Substitutions in a nanobody against a bacterial nucleotidyltransferase domain-containing protein

Target sequence: MVDATVMSAIRAYLDQVREAGIHVSRAVLFGSHARGQGGPDSDIDLVVIAPEFDPRPDRELVRRLWRVRATSDSRIEPIAAGVRQWEREDGSALLELARREGVEVG

Starting nanobody, numbered sequentially along the chain: QVKLEESGGGLVQAGGSLRLSCAASGRTFGIFMNGWFRQTPGKERELVAAIIGSRSSTHYADSVKGRFTISRDNAKSTVYLQMNSLKPEDTAVYYCAAEDGVTLDLYWGPGTQVTVSS

All structures here are models, and the effects on binding are estimates that have not been tested by experiment.

1. With the starting design as the reference, what does Glu99→Tyr/Asp100→Asn/Asp105→Pro in the nanobody's CDR3 loop do? Result: Predicted affinity decreases sharply, and the variant has no reliable bound model. In the reference, Glu99 hydrogen-bonds to target Ser92 and to the backbone of Ala93 and Leu94, while the two aspartates make little or no contact. Losing the Glu99 carboxylate is a plausible cause, but the three substitutions cannot be judged separately.

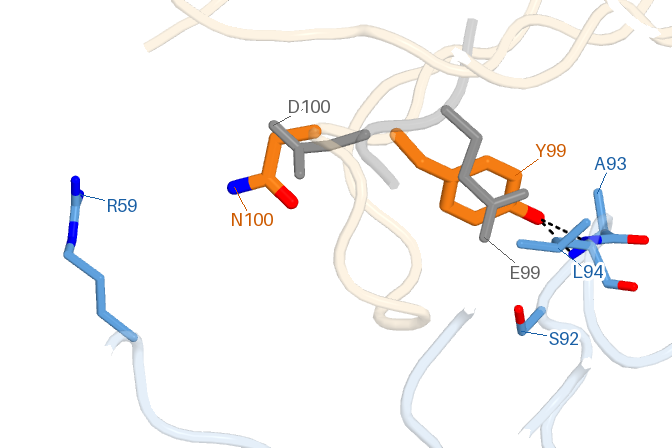
Glu99→Tyr and Asp100→Asn near target Arg59, Ser92, Ala93 and Leu94, with old side chains in gray, new ones in orange and target residues in blue. Dashes in these pictures mark polar contacts in a single prediction; the text goes by what most predictions agree on, which may be fewer bonds.

2. How does Leu106→Asp, also in CDR3, compare with the reference? Result: Computed binding goes down steeply, and the nanobody cannot be placed on the target with confidence. Leu106 rests against target Ala93. A charged carboxylate is probably a poor neighbor for that methyl group, which offers it no hydrogen bond.

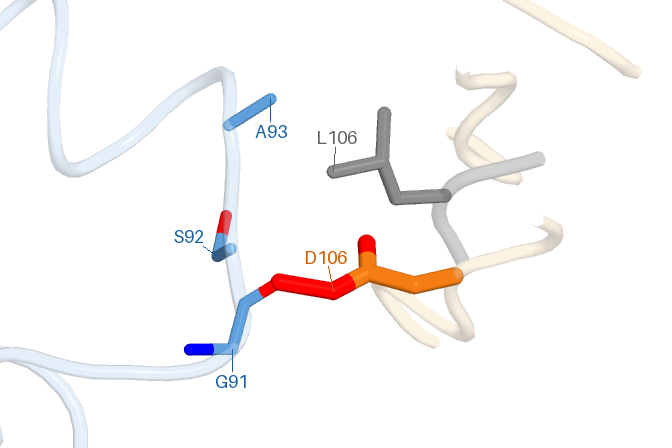
Leu106→Asp beside target Gly91, Ser92 and Ala93.

3. What is the effect of Gly53→Pro in CDR2? Result: The substitution is computed to be very unfavorable, and no dependable complex emerges. The nanobody's Gly53 only grazes target Asp43 and Glu77, but its neighbors Ser54 and Arg55 hydrogen-bond to Glu77 and Asp43, respectively. Proline's ring may crowd this spot or distort the loop that presents those two residues.

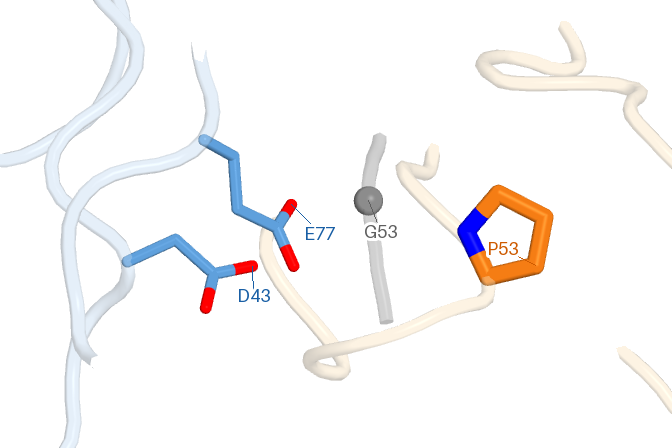
Gly53→Pro near target Asp43 and Glu77, with the variant laid onto the earlier design's pose.

4. What happens with Met33→Phe in CDR1? Result: Predicted affinity increases, and this variant becomes the reference. Both side chains lie against target Ala93 and Leu94, and the nanobody's Arg55 loses its contact with target Arg75, so the contacts alone do not explain the gain. A broad, rigid ring may cover this nonpolar patch better than a flexible methionine.

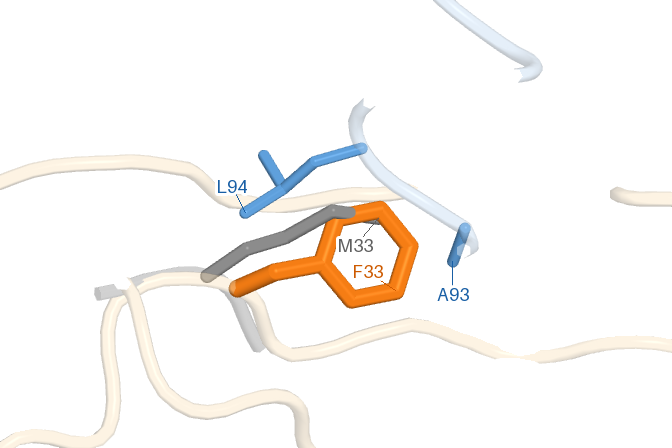
Met33→Phe beside target Ala93 and Leu94.

5. How does Ser54→His/Thr58→Pro/Leu106→Trp, spanning CDR2 and CDR3, fare? Result: Computed binding goes down by a wide margin, and the binding geometry becomes uncertain. In the reference, Ser54 hydrogen-bonds to target Glu77, Thr58 brushes Arg35, and Leu106 contacts Ala93. The two bulky rings could be hard to fit and proline could strain CDR2, but no single culprit can be identified.

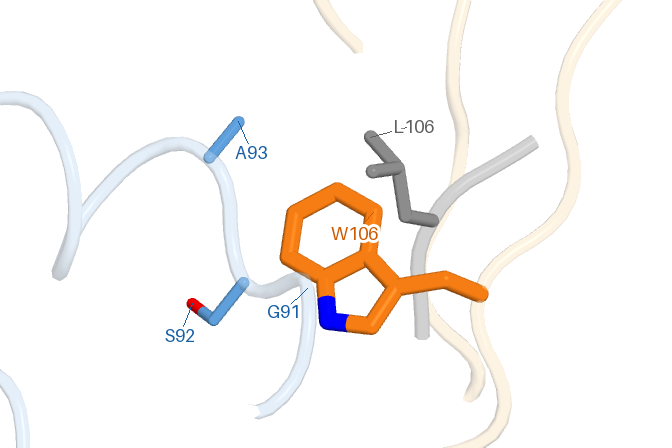
Leu106→Trp near target Gly91, Ser92 and Ala93.

6. What does Phe33→Val in CDR1 do? Result: It is computed to be strongly unfavorable, with no trustworthy placement on the target. Valine is nonpolar, like the methionine and phenylalanine that both reach target Ala93 and Leu94, but it is shorter and branches next to the backbone. This position appears to need reach as well as hydrophobicity.

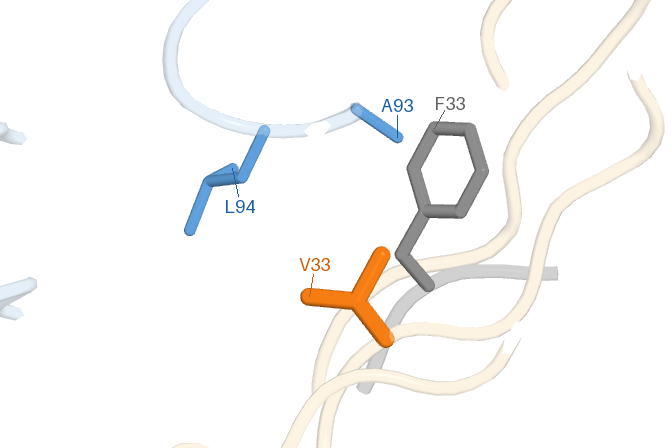
Phe33→Val beside target Ala93 and Leu94.

7. How does Ile52→Trp in CDR2 affect the design? Result: Computed binding goes up, so Trp52 joins Phe33 in the reference. Isoleucine only skims target Phe30, Leu94 and Leu97, whereas tryptophan sits against Phe30, Asp45 and Leu97 and hydrogen-bonds to Asp45. The indole seems well suited to a nonpolar surface with an acid at its edge, since it offers both a large ring and an NH donor. The gain comes even though the nanobody's His59 loses its hydrogen bond to target Glu101.

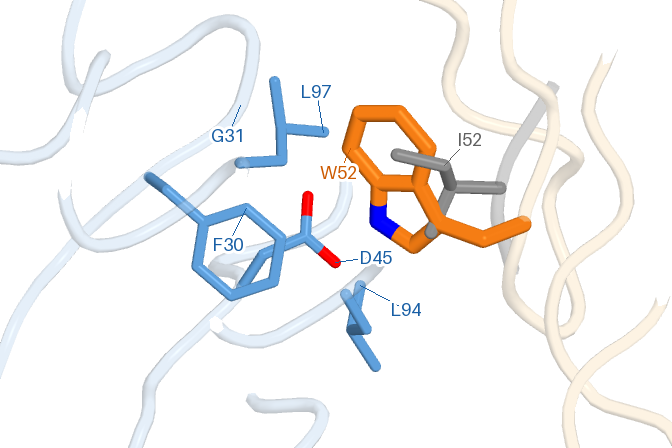
Ile52→Trp among target Phe30, Gly31, Asp45, Leu94 and Leu97.

8. What follows from Phe32→Arg/Phe33→Tyr/Asp105→Arg in CDR1 and CDR3? Result: Predicted affinity decreases. Phe32 lies against target Glu77, Ile79 and Leu94, but Arg32 finds no stable partner, even with that acid nearby. Arg105 gives up the salt bridge that Asp105 makes to target Arg56, and the nanobody's Ser54 loses its backbone hydrogen bond to Glu77. Tyr33 keeps the contacts with Ala93 and Leu94, so the arginines are the likelier causes, though neither is tested alone.

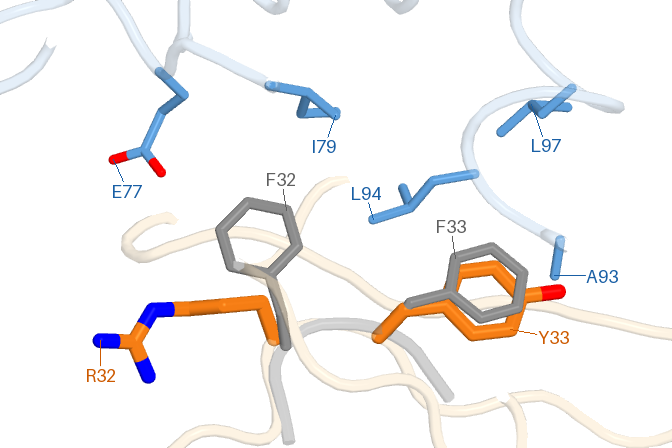
Phe33→Tyr and Phe32→Arg near target Glu77, Ile79, Ala93, Leu94 and Leu97.

9. What is the outcome of Gly101→Leu in CDR3? Result: The substitution is computed to be unfavorable. Where glycine hardly reaches target Ile79, leucine presses against both Ile79 and Leu94, and the nanobody's Ile31 and Arg55 pick up contacts with target Trp66 and Arg75. However, Phe32 loses its contacts with target Glu77, Ile79 and Leu94. The leucine appears to compete with that ring for the same surface, so the new packing comes at the expense of the old.

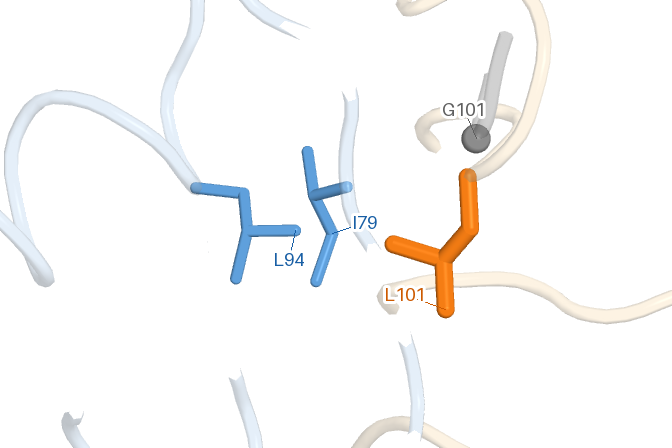
Gly101→Leu beside target Ile79 and Leu94.

10. How does Phe32→Tyr/Ser57→Thr/His59→Tyr, in CDR1 and CDR2, compare? Result: Predicted affinity increases, and all three substitutions pass into the reference. Tyr32 stays against target Ile79 and Leu94 and adds a hydrogen bond to Glu77. Thr57 lacks the hydrogen bond that serine makes to target Asp45, while Tyr59 lies against Leu97 and Glu101 as histidine does. A hydroxyl-bearing ring at position 32 is a natural match for a nonpolar patch next to an acid, but the credit belongs to the three together.

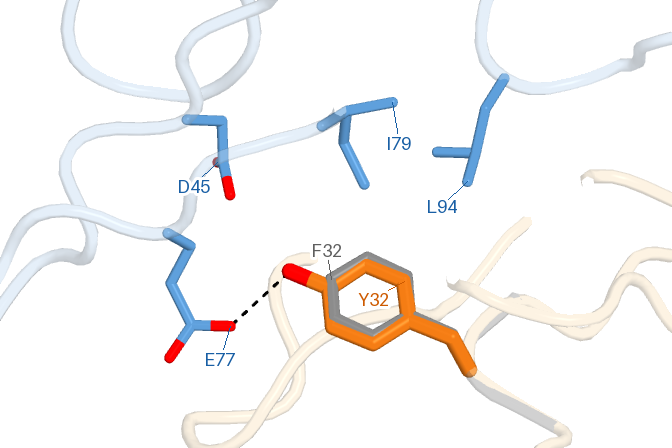
Phe32→Tyr near target Asp45, Glu77, Ile79 and Leu94.

11. What does Arg27→Ile/Phe33→Tyr/Val102→Ile in CDR1 and CDR3 do? Result: Computed binding stays about level, and the reference is kept. Position 27 has no lasting target contact with either side chain. Tyr33 retains the contacts with target Ala93 and Leu94, and Ile102 those with Arg59 and Val62. Elsewhere, the nanobody's Phe37 gains a contact with Ala93 while Glu99 packs less against Leu94. The two conservative swaps at the interface seem tolerated, although small effects could cancel.

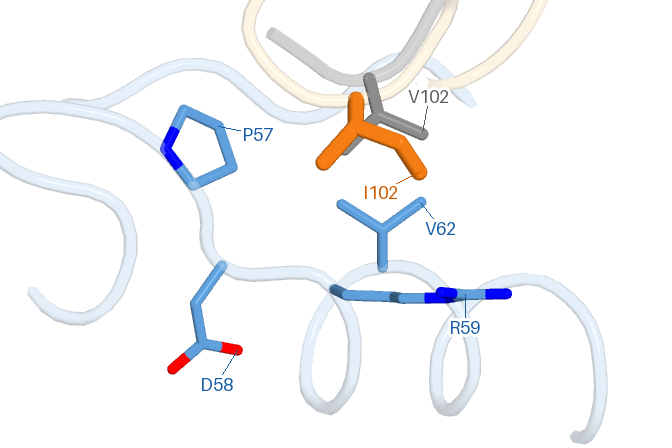
Val102→Ile near target Pro57, Asp58, Arg59 and Val62.

12. What is the effect of Glu99→Phe in CDR3? Result: Predicted affinity decreases greatly, and the model no longer settles on a credible complex. Phenylalanine cannot accept the hydrogen bonds that glutamate forms with target Ser92 and the backbone of Ala93 and Leu94. Together with the first variant, which has tyrosine here, this suggests that the carboxylate is an anchor that an aromatic ring cannot replace, despite the nonpolar side chains nearby.

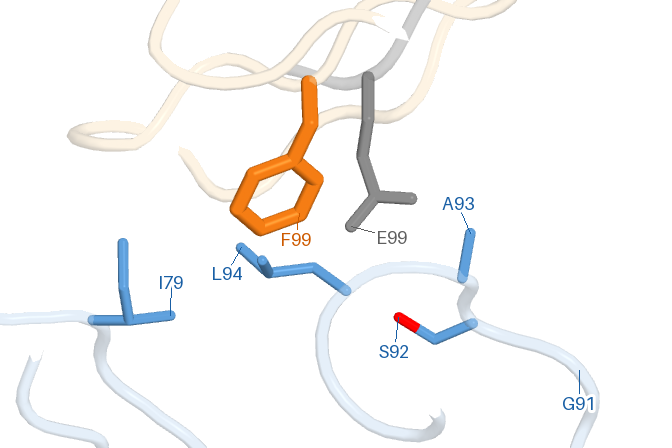
Glu99→Phe near target Ile79, Gly91, Ser92, Ala93 and Leu94.

13. How does Gly53→Gln in CDR2 fare? Result: Computed binding goes down drastically, with no well-defined bound arrangement. Glutamine could in principle donate hydrogen bonds to target Asp43 or Glu77, which glycine touches only lightly. That it fares badly, as proline does, suggests too little room or a backbone shape that favors glycine.

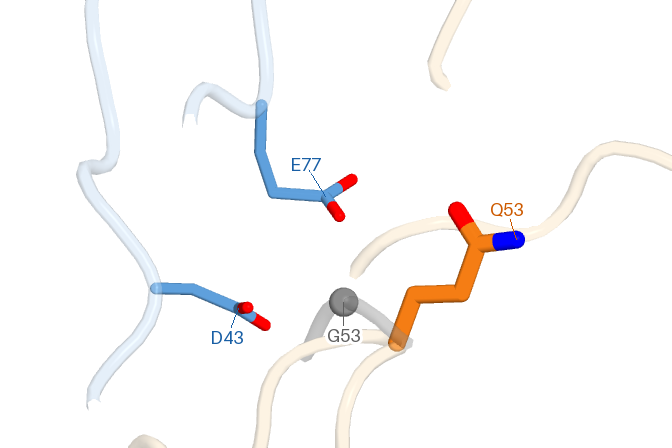
Gly53→Gln beside target Asp43 and Glu77.

14. What happens with Gly53→Tyr at the same CDR2 position? Result: This is computed to be highly unfavorable, and the nanobody's placement is again unreliable. Tyrosine hydrogen-bonds to target Glu77 from position 32, but here its ring probably cannot fit between the loop and target Asp43 and Glu77. Glycine's sparse contacts need not mean that there is space to fill.

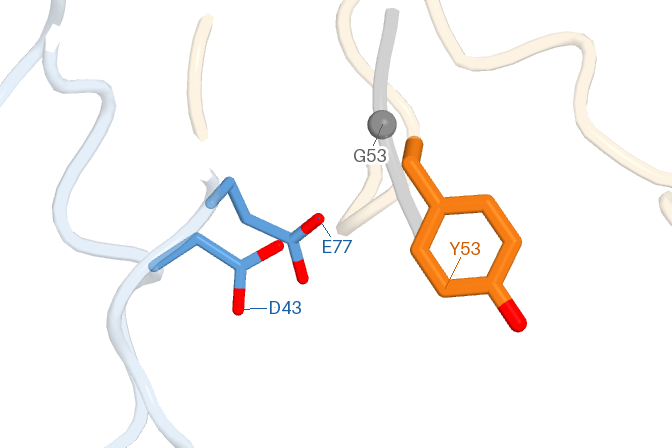
Gly53→Tyr beside target Asp43 and Glu77.

15. What does Trp52→Leu in CDR2 do? Result: Predicted affinity decreases substantially. Tryptophan in the reference contacts target Phe30, Asp45, Leu94 and Leu97 and hydrogen-bonds to Asp45, whereas leucine keeps only Phe30. The nanobody's Tyr32 gains a hydrogen bond to Asp45 and Leu104 trades target Ser92 for Leu94, but these shifts do not make up the loss. Like the original isoleucine, leucine seems too small to span this site, and it has no side-chain donor.

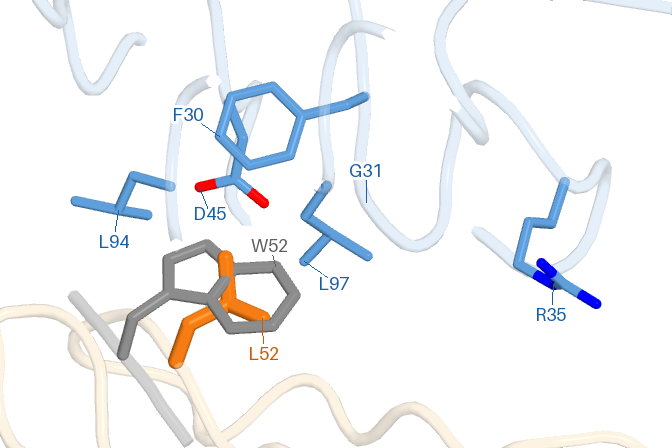
Trp52→Leu among target Phe30, Gly31, Arg35, Asp45, Leu94 and Leu97.

16. How does Gly53→Ser/Arg55→Gln/Leu106→Pro, in CDR2 and CDR3, compare? Result: Computed binding goes down. Ser53 hydrogen-bonds to target Asp43 and touches Glu77, so a small side chain can be modeled here, and Thr57 also gains a hydrogen bond to Asp43. Gln55 still touches Asp43 but lacks arginine's salt bridge and backbone hydrogen bond to it, as well as the hydrogen bond to the backbone of target Asp41. Pro106 contacts target Gly91 in place of Ala93. Removing a positive charge from this acidic loop is a likely cost, though the other two substitutions may contribute.

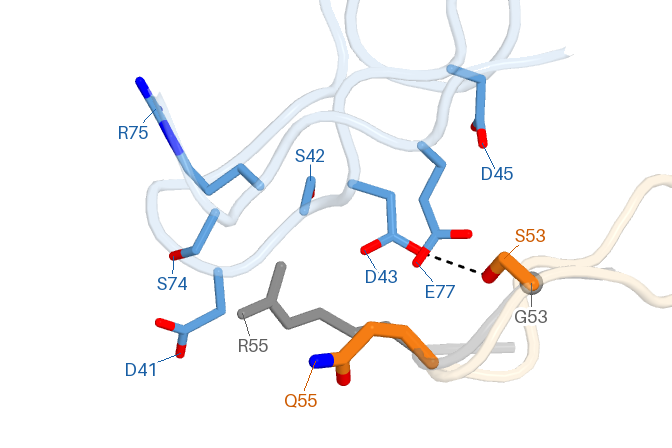
Arg55→Gln and Gly53→Ser near target Asp41, Ser42, Asp43, Asp45, Arg75 and Glu77.

17. What is the outcome of Leu104→Arg in CDR3? Result: Predicted affinity is essentially unchanged, and the reference keeps its leucine. Leu104 lies against target Ile79, Ser92 and Leu95, while arginine retains only Ser92, and the nanobody's Glu99 packs less against Ala93 and Leu94. The contacts do not explain why this costs so little; the leucine's packing may matter less than it appears to.

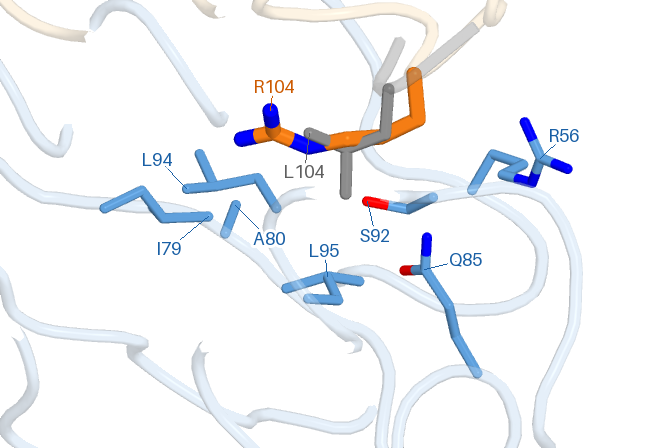
Leu104→Arg near target Arg56, Ile79, Gln85, Ser92, Leu94 and Leu95.

18. How does Thr103→Gln in CDR3 affect the design? Result: It is computed to be roughly neutral and is not carried forward. Threonine just grazes target Arg59. Gln103 lies against target Arg56, bonds to it through its own backbone, and hydrogen-bonds to the backbone of Pro57. The added bonds bring no clear gain, perhaps because they only replace bonds to water.

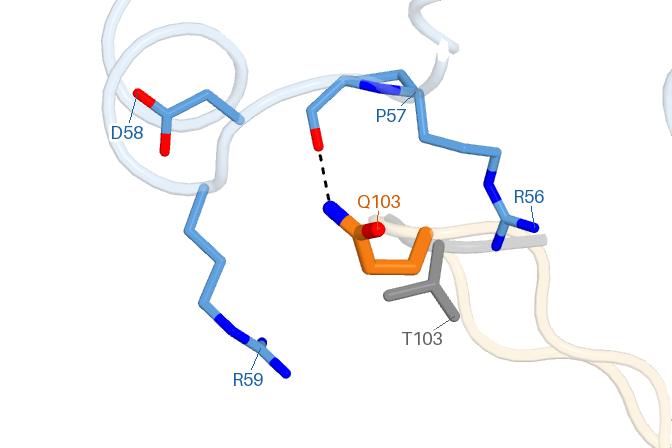
Thr103→Gln near target Arg56, Pro57, Asp58 and Arg59.

19. What does Leu106→Ile in CDR3 do? Result: Computed binding hardly moves, so the reference stands. Isoleucine only brushes target Gly91 and Ala93, loosening the contact that leucine makes with Ala93, while the nanobody's Phe37 now touches that alanine. Set beside the aspartate variant, this suggests that a medium-sized nonpolar side chain matters more here than its exact shape.

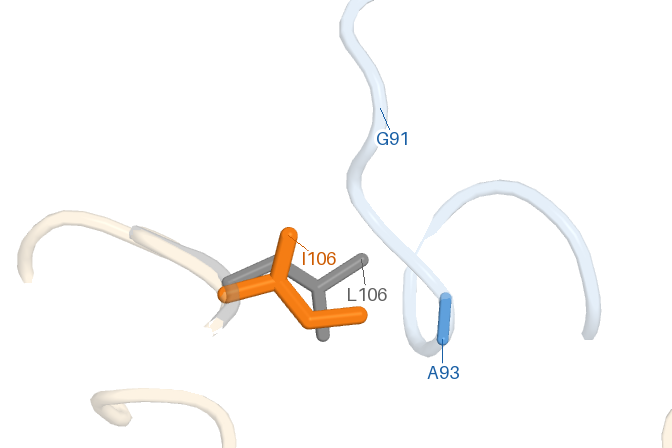
Leu106→Ile beside target Gly91 and Ala93.

The best design overall is variant 10, which differs from the start by Phe32→Tyr/Met33→Phe/Ile52→Trp/Ser57→Thr/His59→Tyr. Its predicted affinity is far higher than that of the starting nanobody, and its interface is modeled with confidence.

Final sequence: QVKLEESGGGLVQAGGSLRLSCAASGRTFGIYFNGWFRQTPGKERELVAAIWGSRSTTYYADSVKGRFTISRDNAKSTVYLQMNSLKPEDTAVYYCAAEDGVTLDLYWGPGTQVTVSS

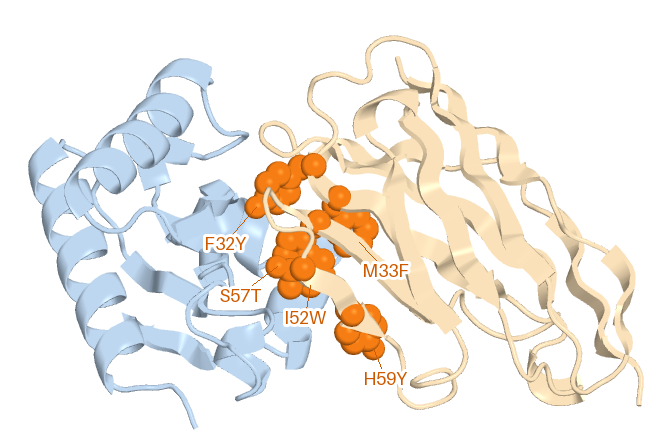
The whole final complex, with the target in pale blue, the nanobody in pale orange and the side chains that differ from the start as orange spheres.

Against this target, the predictions favor aromatic rings over the nonpolar surface formed by Phe30, Ile79, Ala93, Leu94 and Leu97. On the nanobody, that means tryptophan at 52, which also hydrogen-bonds to target Asp45, and phenylalanine at 33, where tyrosine appears tolerated. Tyrosines at 32 and 59 are favored as part of a set with Thr57, with Tyr32 reaching target Glu77.

The favored polar contacts are the carboxylate of the nanobody's Glu99 against target Ser92 and the backbone of Ala93 and Leu94, the positive charge of Arg55 against target Asp43, and the small hydroxyl side chain of Ser54 against target Glu77. The evidence is firmest for Glu99, since the other two are changed only in combinations. Nanobody positions 53 and 101 do best as glycine, and 106 as leucine or isoleucine, while the substitutions tried at 102 to 104 make little difference.

The predictions argue against short aliphatic side chains at nanobody positions 33 and 52, aromatic rings at 99, proline or large residues at 53, a negative charge at 106, and bulk at 101 that competes with the ring at 32.